The target is a GSKIP domain-containing protein from Hymenochaetaceae.

Target sequence: MPSTSASPSSGSSSFFRTELEHALSEQLFGIAGYSMQSSATAHDASAAVTLLERVQIIITLTIRGYQVTGGPVPANENPEFEDLEALLQHYSPMYNTKRTELLVAKLSAESVSDSSW

Starting minibinder: SEEAEELLELVKELYEEARKYANDPDVPEYLRERLRQLAEFLREIIESGDVTEDSLRMILRFFRSYLKEIEKVRRRARRQ

This is the structural model for those sequences.
């Protein structure tokens, strides 16, 4: 019997993969795309992410946070971030532009479009 | 250590909360599955005793995200 009566695999081995994929899926407005890597373990998961700048980076999620672990980035200056948004803001000026555009659009939609005469 | 014992107590509380929501039929199945996975990860931390303030902060970030999504679903259901 390869599996138990619980979920289809060990829950800890899929947690980081599920979380990273979910986080990336929420950022599709600000990235060109992503592809999950098959090398996930109980302690980490990685994805190839294509930025709007047309640069591909590797993002790894562990319990320490999100970190760029591959791509055309400085080898020794890749900090860990508590959320994916902070990582993308750090590496992608075009992500920041898109995020700001969405915020402005949301605030404009909430404001009265003709509060003056 | 003393610090680790305090952190583990918080992890145990989060574990019970995650299980509560994972078994709540009013929570959508995709969120229940993610909460189930979180609970299994937390159980491993409890068994190993290997937790830091930074790792707990990350756990809380994941959990708060799930609670926010559950609240959105509950608000939509209440409008009916």
């Amino acid at each position: 019997m390869p599996s138990t009566s619980a979920s289809p695999s060990s829950g800890s081995s899929s947690f980081f993969r599920t979380e990273l994929e979910h986080a990336l899926s929420e950022q599709l407005f600000g990235i060109a795309g992503y592809s999950m890597q098959s090398s996930a373990t109980a302690h980490d998961a990685s994805a190839a992410v294509t930025l709007l700048e047309r640069v591909q980076i590797i993002i790894t999620l562990t319990i320490r946070g999100y970190q760029v672990t591959g791509g055309p980035v400085p080898a020794n200056e890749n900090p860990e971030f508590e959320d994916l948004e902070a990582l993308l803001q750090h590496y992608s000026p075009m992500y920041n532009t898109k995020r700001t555009e969405l915020l402005v659009a949301k605030l404009s939609a909430e404001s009265v479009s003709d509060s003056s005469w | 250590s003393e610090e680790a014992e305090e952190l583990l107590e918080l992890v145990k509380e989060l574990y019970e909360e995650a299980r509560k929501y994972a078994n709540d039929p009013d929570v959508p199945e995709y969120l229940r599955e993610r909460l189930r996975q979180l609970a299994e990860f937390l159980r491993e931390i409890i068994e190993s005793g290997d937790v830091t303030e930074d790792s707990l902060r990350m756990i809380l970030r994941f959990f708060r995200s799930y609670l926010k999504e559950i609240e959105k679903v509950r608000r939509r259901a209440r409008r009916q």

All structures here are computed, and the effect of each edit is inferred from those predictions rather than measured.

## Trial 1: Position 55

Ser55→Glu, in the binder's third helix, gives a better predicted binder and becomes the current lead. Both serine and glutamate rest against target Ile63. Nearby, binder Ile59 now reaches Ile63 too, while binder Glu44 loses its hydrogen bond to target Ser12. Closer packing around Ile63 may account for the gain.

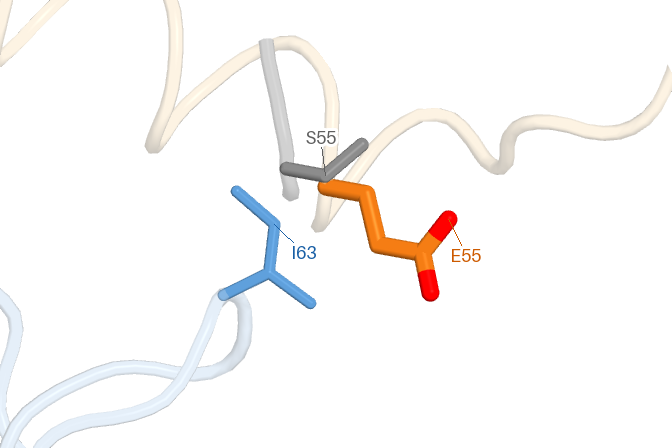
Ser55→Glu beside target Ile63, with the old side chain in gray, the new one in orange and target residues in blue. These views use one predicted model apiece and draw its polar contacts as dashes; some don't hold up in repeat predictions, and the text doesn't count them.

## Trial 2: Positions 55 and 66

Together, Glu55→Arg and Tyr66→Phe are strongly disfavored by the calculation. The variant has no reliable placement on the target, so only the old contacts offer clues. The first edit reverses a charge beside target Ile63. The second removes the hydroxyl through which Tyr66, lying against target Phe15, hydrogen-bonds to target Glu19. Their effects can't be separated, and neither is kept.

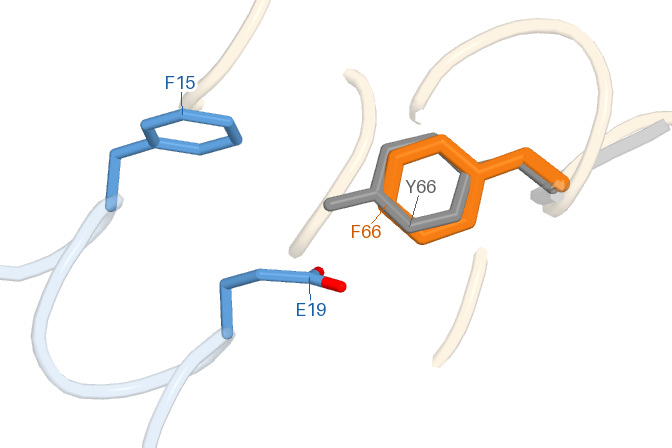
Tyr66→Phe near target Phe15 and Glu19, with the variant laid onto the earlier design's pose.

## Trial 3: Position 61

Arg61→Phe is predicted to destabilize the complex and is dropped. In the current lead, this third-helix arginine forms a salt bridge with target Asp83 and a hydrogen bond to the backbone of target Glu82. Phenylalanine can do neither, which probably explains why the variant's binding mode becomes uncertain.

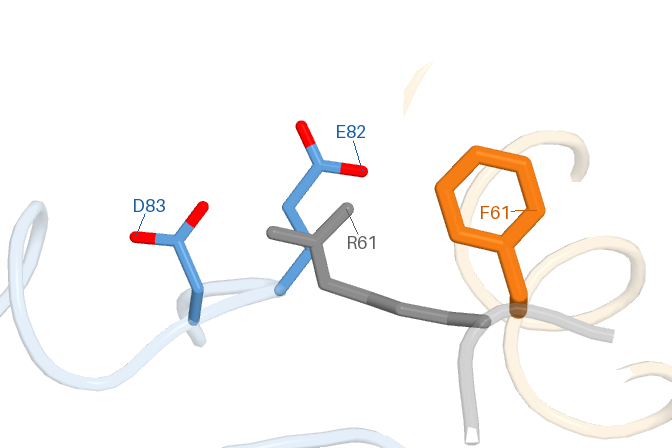
Arg61→Phe next to target Glu82 and Asp83.

## Trial 4: Positions 58, 62 and 69

Combining Met58→Gln, Phe62→Tyr and Glu69→Gln makes a poorer predicted binder, so the current lead stands. Met58 lies along target Ile63, Arg64, Gly65 and Glu82, whereas glutamine keeps only Ile63 and Arg64. Phe62 meets target Phe15, Glu19 and Leu61, but tyrosine leaves them for Ile63. Neither residue at 69 makes a lasting contact.

The whole binder shifts. Its Phe63 picks up target Phe15 and Phe16, while its Arg57 salt bridge and Arg61 hydrogen bond to target Glu82 disappear. Adding polar groups at 58 and 62 may unsettle the greasy center of the interface.

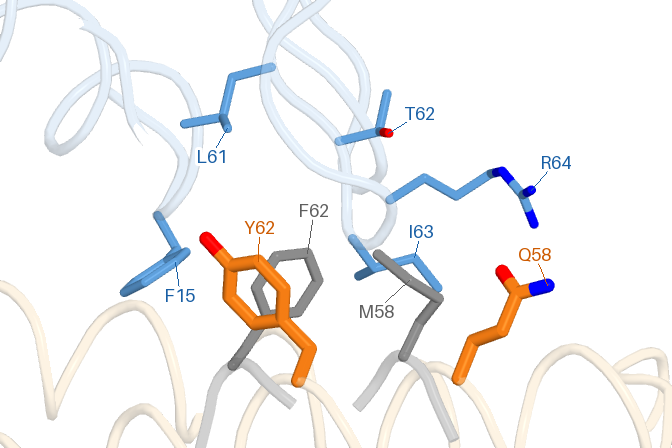
Phe62→Tyr and Met58→Gln near target Phe15, Leu61, Ile63 and Arg64, with the old binder laid onto the new pose.

## Trial 5: Positions 38, 54 and 66

The calculation favors the combination of Leu38→Phe, Asp54→Lys and Tyr66→Leu, and all three carry forward. In the second helix, Phe38 keeps leucine's contact with target Phe15, now ring to ring. Where Asp54 had no stable partner, lysine runs alongside target Arg64 and forms a salt bridge with target Glu80.

Leu66 gives up tyrosine's contact with Phe15 and its hydrogen bond to Glu19, so that bond appears dispensable here. The new salt bridge and aromatic contact are plausible gains, though no edit is tested alone.

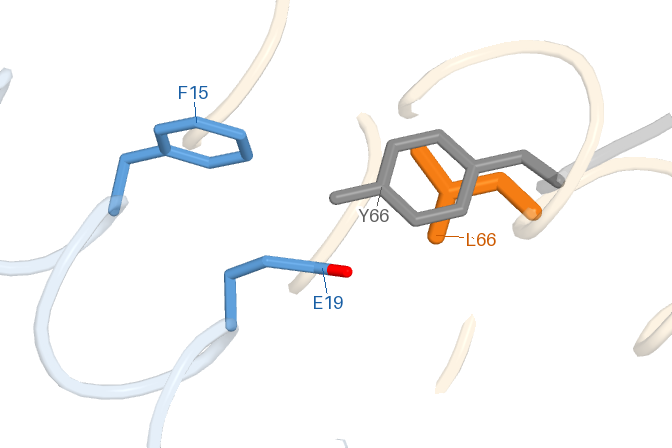
Tyr66→Leu near target Phe15 and Glu19.

## Trial 6: Positions 37 and 68

Gln37→Leu with Lys68→Arg is predicted to stabilize the complex, and this variant takes over as the current lead. Gln37, in the second helix, touches target Ser14 and Phe15 and hydrogen-bonds to Thr18. Leucine gives up that bond and settles against Ser13 and Phe15. Position 68 makes no consistent contact either way, so extra hydrophobic cover for Phe15 is the likelier, though unproven, explanation.

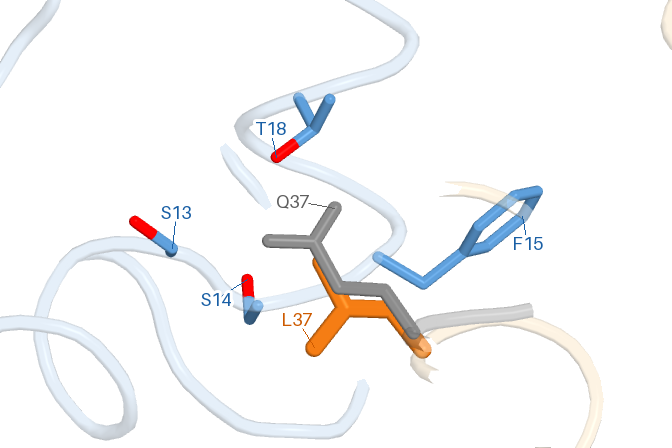
Gln37→Leu among target Ser13, Ser14, Phe15 and Thr18.

## Trial 7: Position 62

On its own, Phe62→Tyr makes a much poorer predicted binder and is discarded. Phe62 nestles among target Phe15, Phe16 and Leu61, while the tyrosine variant finds no convincing position on the target. The only addition is a hydroxyl, which suggests that this hydrophobic site lacks either the room or a hydrogen-bonding partner for it. The same problem may have contributed in trial 4.

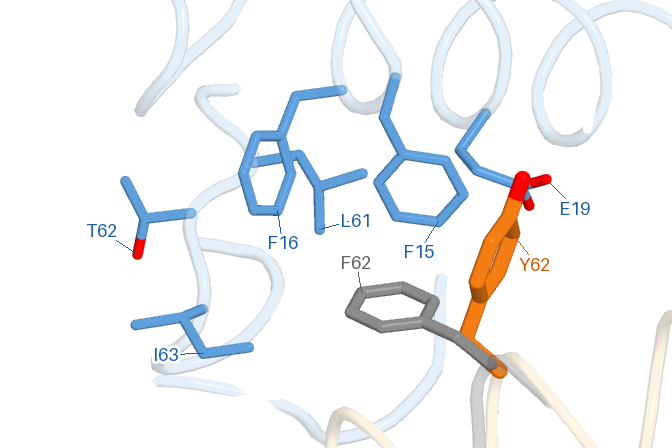
Phe62→Tyr near target Phe15, Phe16 and Leu61, with the variant laid onto the earlier design's pose.

## Trial 8: Position 36

Arg36→Ser leaves predicted binding essentially unchanged. Neither side chain at this second-helix position holds a contact with the target, so there seems to be little to gain or lose. The current lead retains arginine.

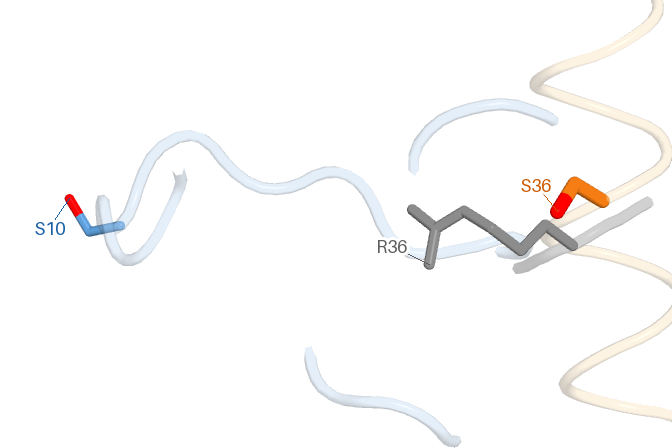
Arg36→Ser, with target Ser10 drawn.

## Trial 9: Position 54

Lys54→Phe is disfavored by the calculation and is not adopted. Phenylalanine touches target Arg64 and Glu82 but cannot replace lysine's salt bridge to Glu80, and binder Met58 loses contact with Arg64. Although lysine sits close to the like-charged Arg64, its pairing with Glu80 appears to be worth that cost.

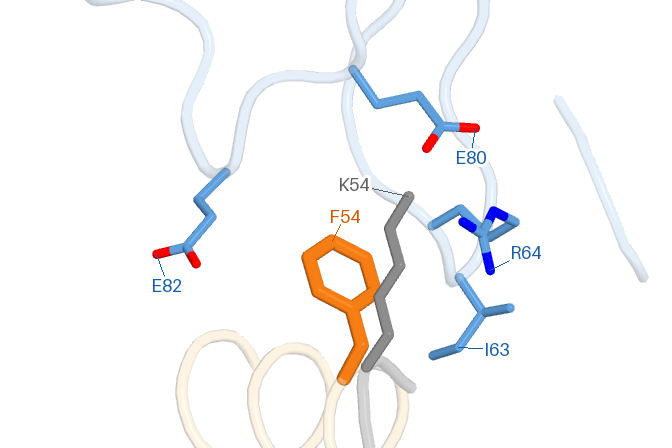
Lys54→Phe near target Ile63, Arg64, Glu80 and Glu82.

## Trial 10: Positions 36 and 54

Pairing Arg36→Asn with Lys54→Phe yields a poorer predicted binder, and both are set aside. Position 36 again stays out of the interface, while Phe54 touches only target Arg64. Along with the Glu80 salt bridge go binder Ile59's contact with Ile63 and binder Arg61's bonds to Glu82 and Asp83. Given trial 9, losing the lysine is the probable cause.

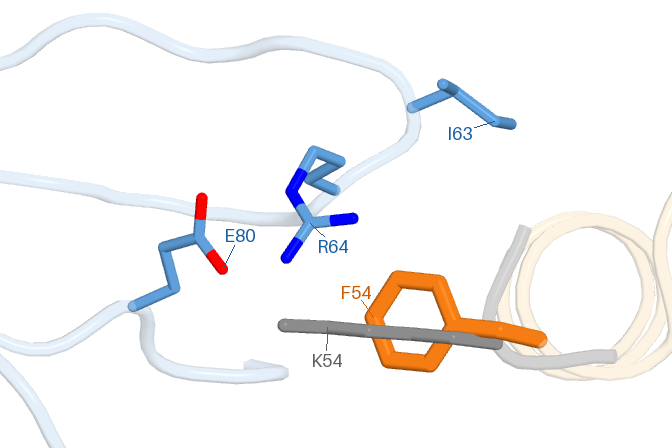
Lys54→Phe beside target Ile63, Arg64 and Glu80.

## Trial 11: Positions 41 and 62

Phe41→Met and Phe62→Val together are predicted to destabilize the complex severely, so both rings stay. Met41, in the second helix, keeps phenylalanine's contacts with target Phe16 and Ile63 and adds Phe15. The much smaller Val62 reaches Phe15 but no longer Phe16 or Leu61. Binder Leu37 and Met58 also shed contacts, although binder Ile45 gains one with Ile63. An underfilled site at 62 is a reasonable explanation, but the edit at 41 may contribute.

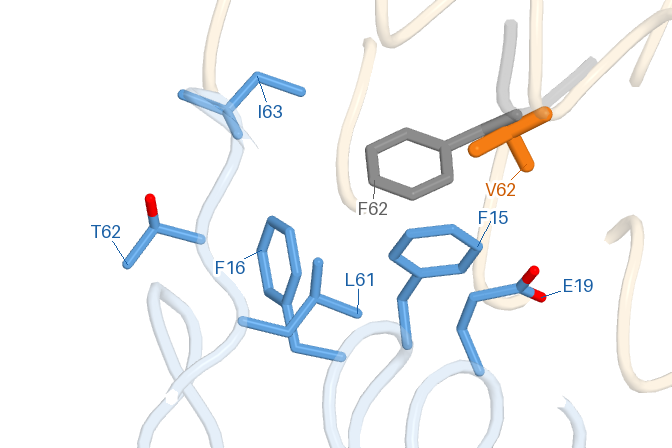
Phe62→Val near target Phe15, Phe16 and Leu61.

## Trial 12: Position 58

The calculation strongly disfavors Met58→Leu, and methionine remains. Leucine touches the same target residues, Ile63, Arg64, Gly65 and Glu82, so its own contacts don't explain the drop. Elsewhere, binder Leu37 leaves target Ser13 and binder Arg61 loses its hydrogen bond to the Glu82 backbone. Perhaps a branched side chain fits this loop less comfortably than slender, flexible methionine.

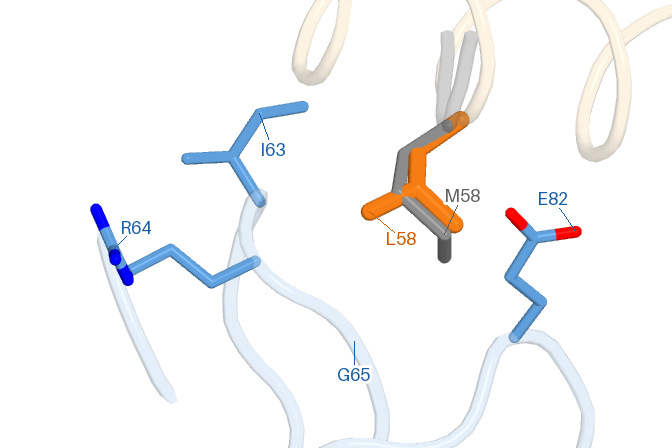
Met58→Leu against target Ile63, Arg64, Gly65 and Glu82.

## Trial 13: Positions 44, 54 and 66

With Glu44→Val, Lys54→Ser and Leu66→Lys, the design is a far poorer predicted binder, and none of the edits survives. No dependable bound arrangement emerges. In the current lead, Glu44 only grazes target Ala42 and His43, and Leu66 just brushes Phe15. Serine cannot replace Lys54's salt bridge to Glu80, and Lys66 would bring a charge near the hydrophobic patch. Either could matter.

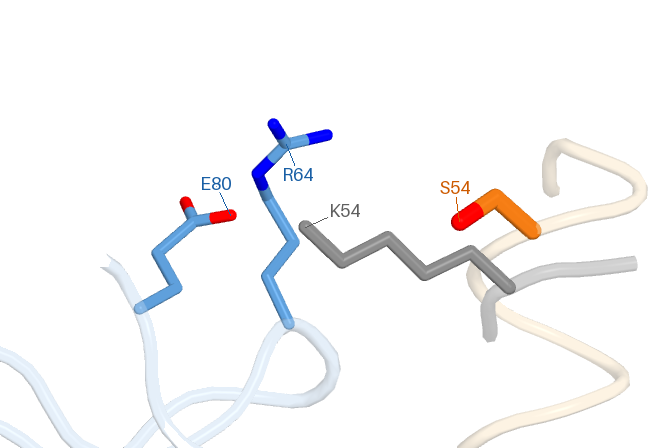
Lys54→Ser near target Arg64 and Glu80, with the variant laid onto the earlier design's pose.

## Trial 14: Positions 52 and 73

Thr52→Asp plus Val73→Ala is predicted to stabilize the complex, giving a new current lead. Thr52, in the loop before the third helix, has no regular partner, but aspartate forms a salt bridge with target Arg64. Binder Glu55 now pairs with that arginine too. Position 73 stays clear of the target before and after, so the acidic pair around Arg64 is the likelier source of the gain.

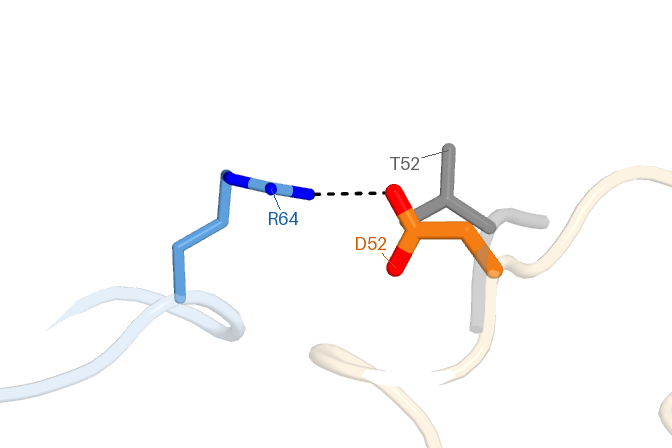
Thr52→Asp beside target Arg64.

## Trial 15: Positions 37 and 58

Leu37→Ser together with Met58→Ser is heavily disfavored by the calculation, and the current lead holds. The variant's placement on the target is unresolved. Leu37 covers target Ser13 and Phe15, and Met58 spans the Ile63 to Gly65 loop and Glu82. Small, polar serines would presumably leave both surfaces poorly covered.

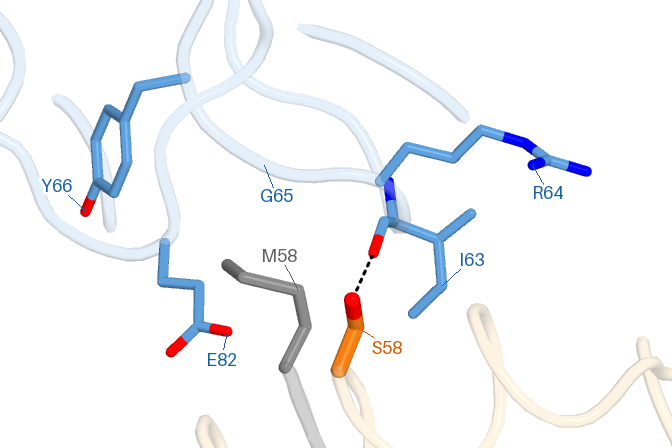
Met58→Ser near target Ile63, Arg64, Gly65 and Glu82.

## Trial 16: Position 14

Leu14→Ile makes no appreciable difference to predicted binding and is not retained. It is a conservative swap in the binder's first helix, where neither residue engages the target.

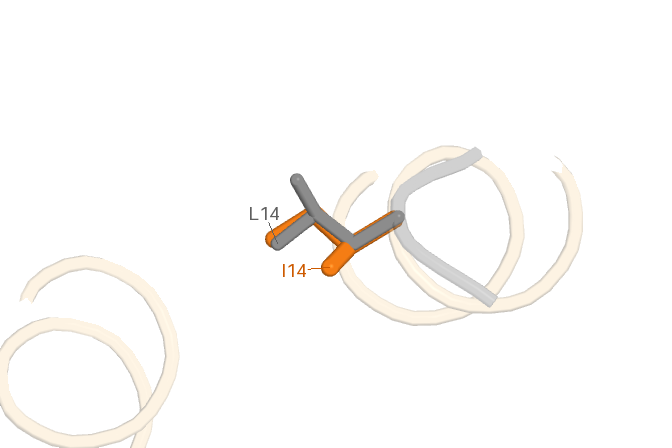
Leu14→Ile, with no target residue close enough to draw.

## What this target wants

The best design comes from trial 14 and carries Gln37→Leu, Leu38→Phe, Thr52→Asp, Asp54→Lys, Ser55→Glu, Tyr66→Leu, Lys68→Arg and Val73→Ala. It is a far better predicted binder than the start, with a confidently modelled interface.

Final sequence: SEEAEELLELVKELYEEARKYANDPDVPEYLRERLRLFAEFLREIIESGDVDEKELRMILRFFRSLLREIEKARRRARRQ

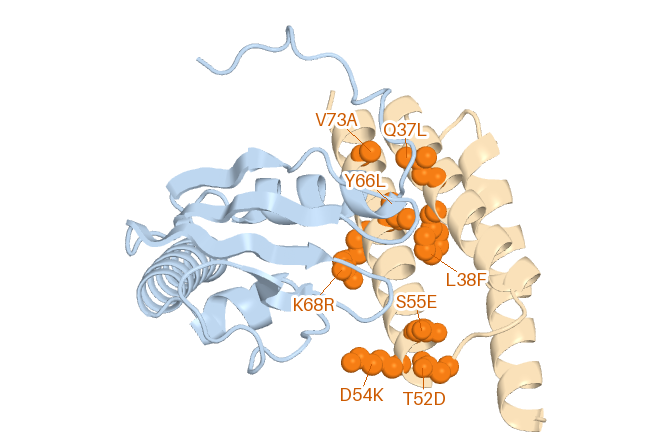
The whole final complex, with the target in pale blue, the binder in pale orange and side chains that differ from the start as orange spheres.

The predictions favor a hydrophobic center over target Phe15, Phe16, Leu61 and Ile63, supplied by binder Leu37, Phe38, Phe41, Met58, Ile59 and Phe62. Phenylalanine at 62 and methionine at 58 look especially particular, since even close relatives fare much worse.

Around that center, they favor matched charges. Binder Lys54 meets target Glu80, Arg57 and Arg61 meet Glu82 and Asp83, and Asp52 and Glu55 meet Arg64. Salt bridges from binder Arg34 to target Glu19 and from binder Lys72 to target Glu26 complete the modelled rim, though neither is tested.

The calculations argue against adding polarity or removing bulk at 58 and 62, and against replacing the positive charges at 54 and 61. Binder positions 14 and 36, which lack steady contact with the target, appear more forgiving.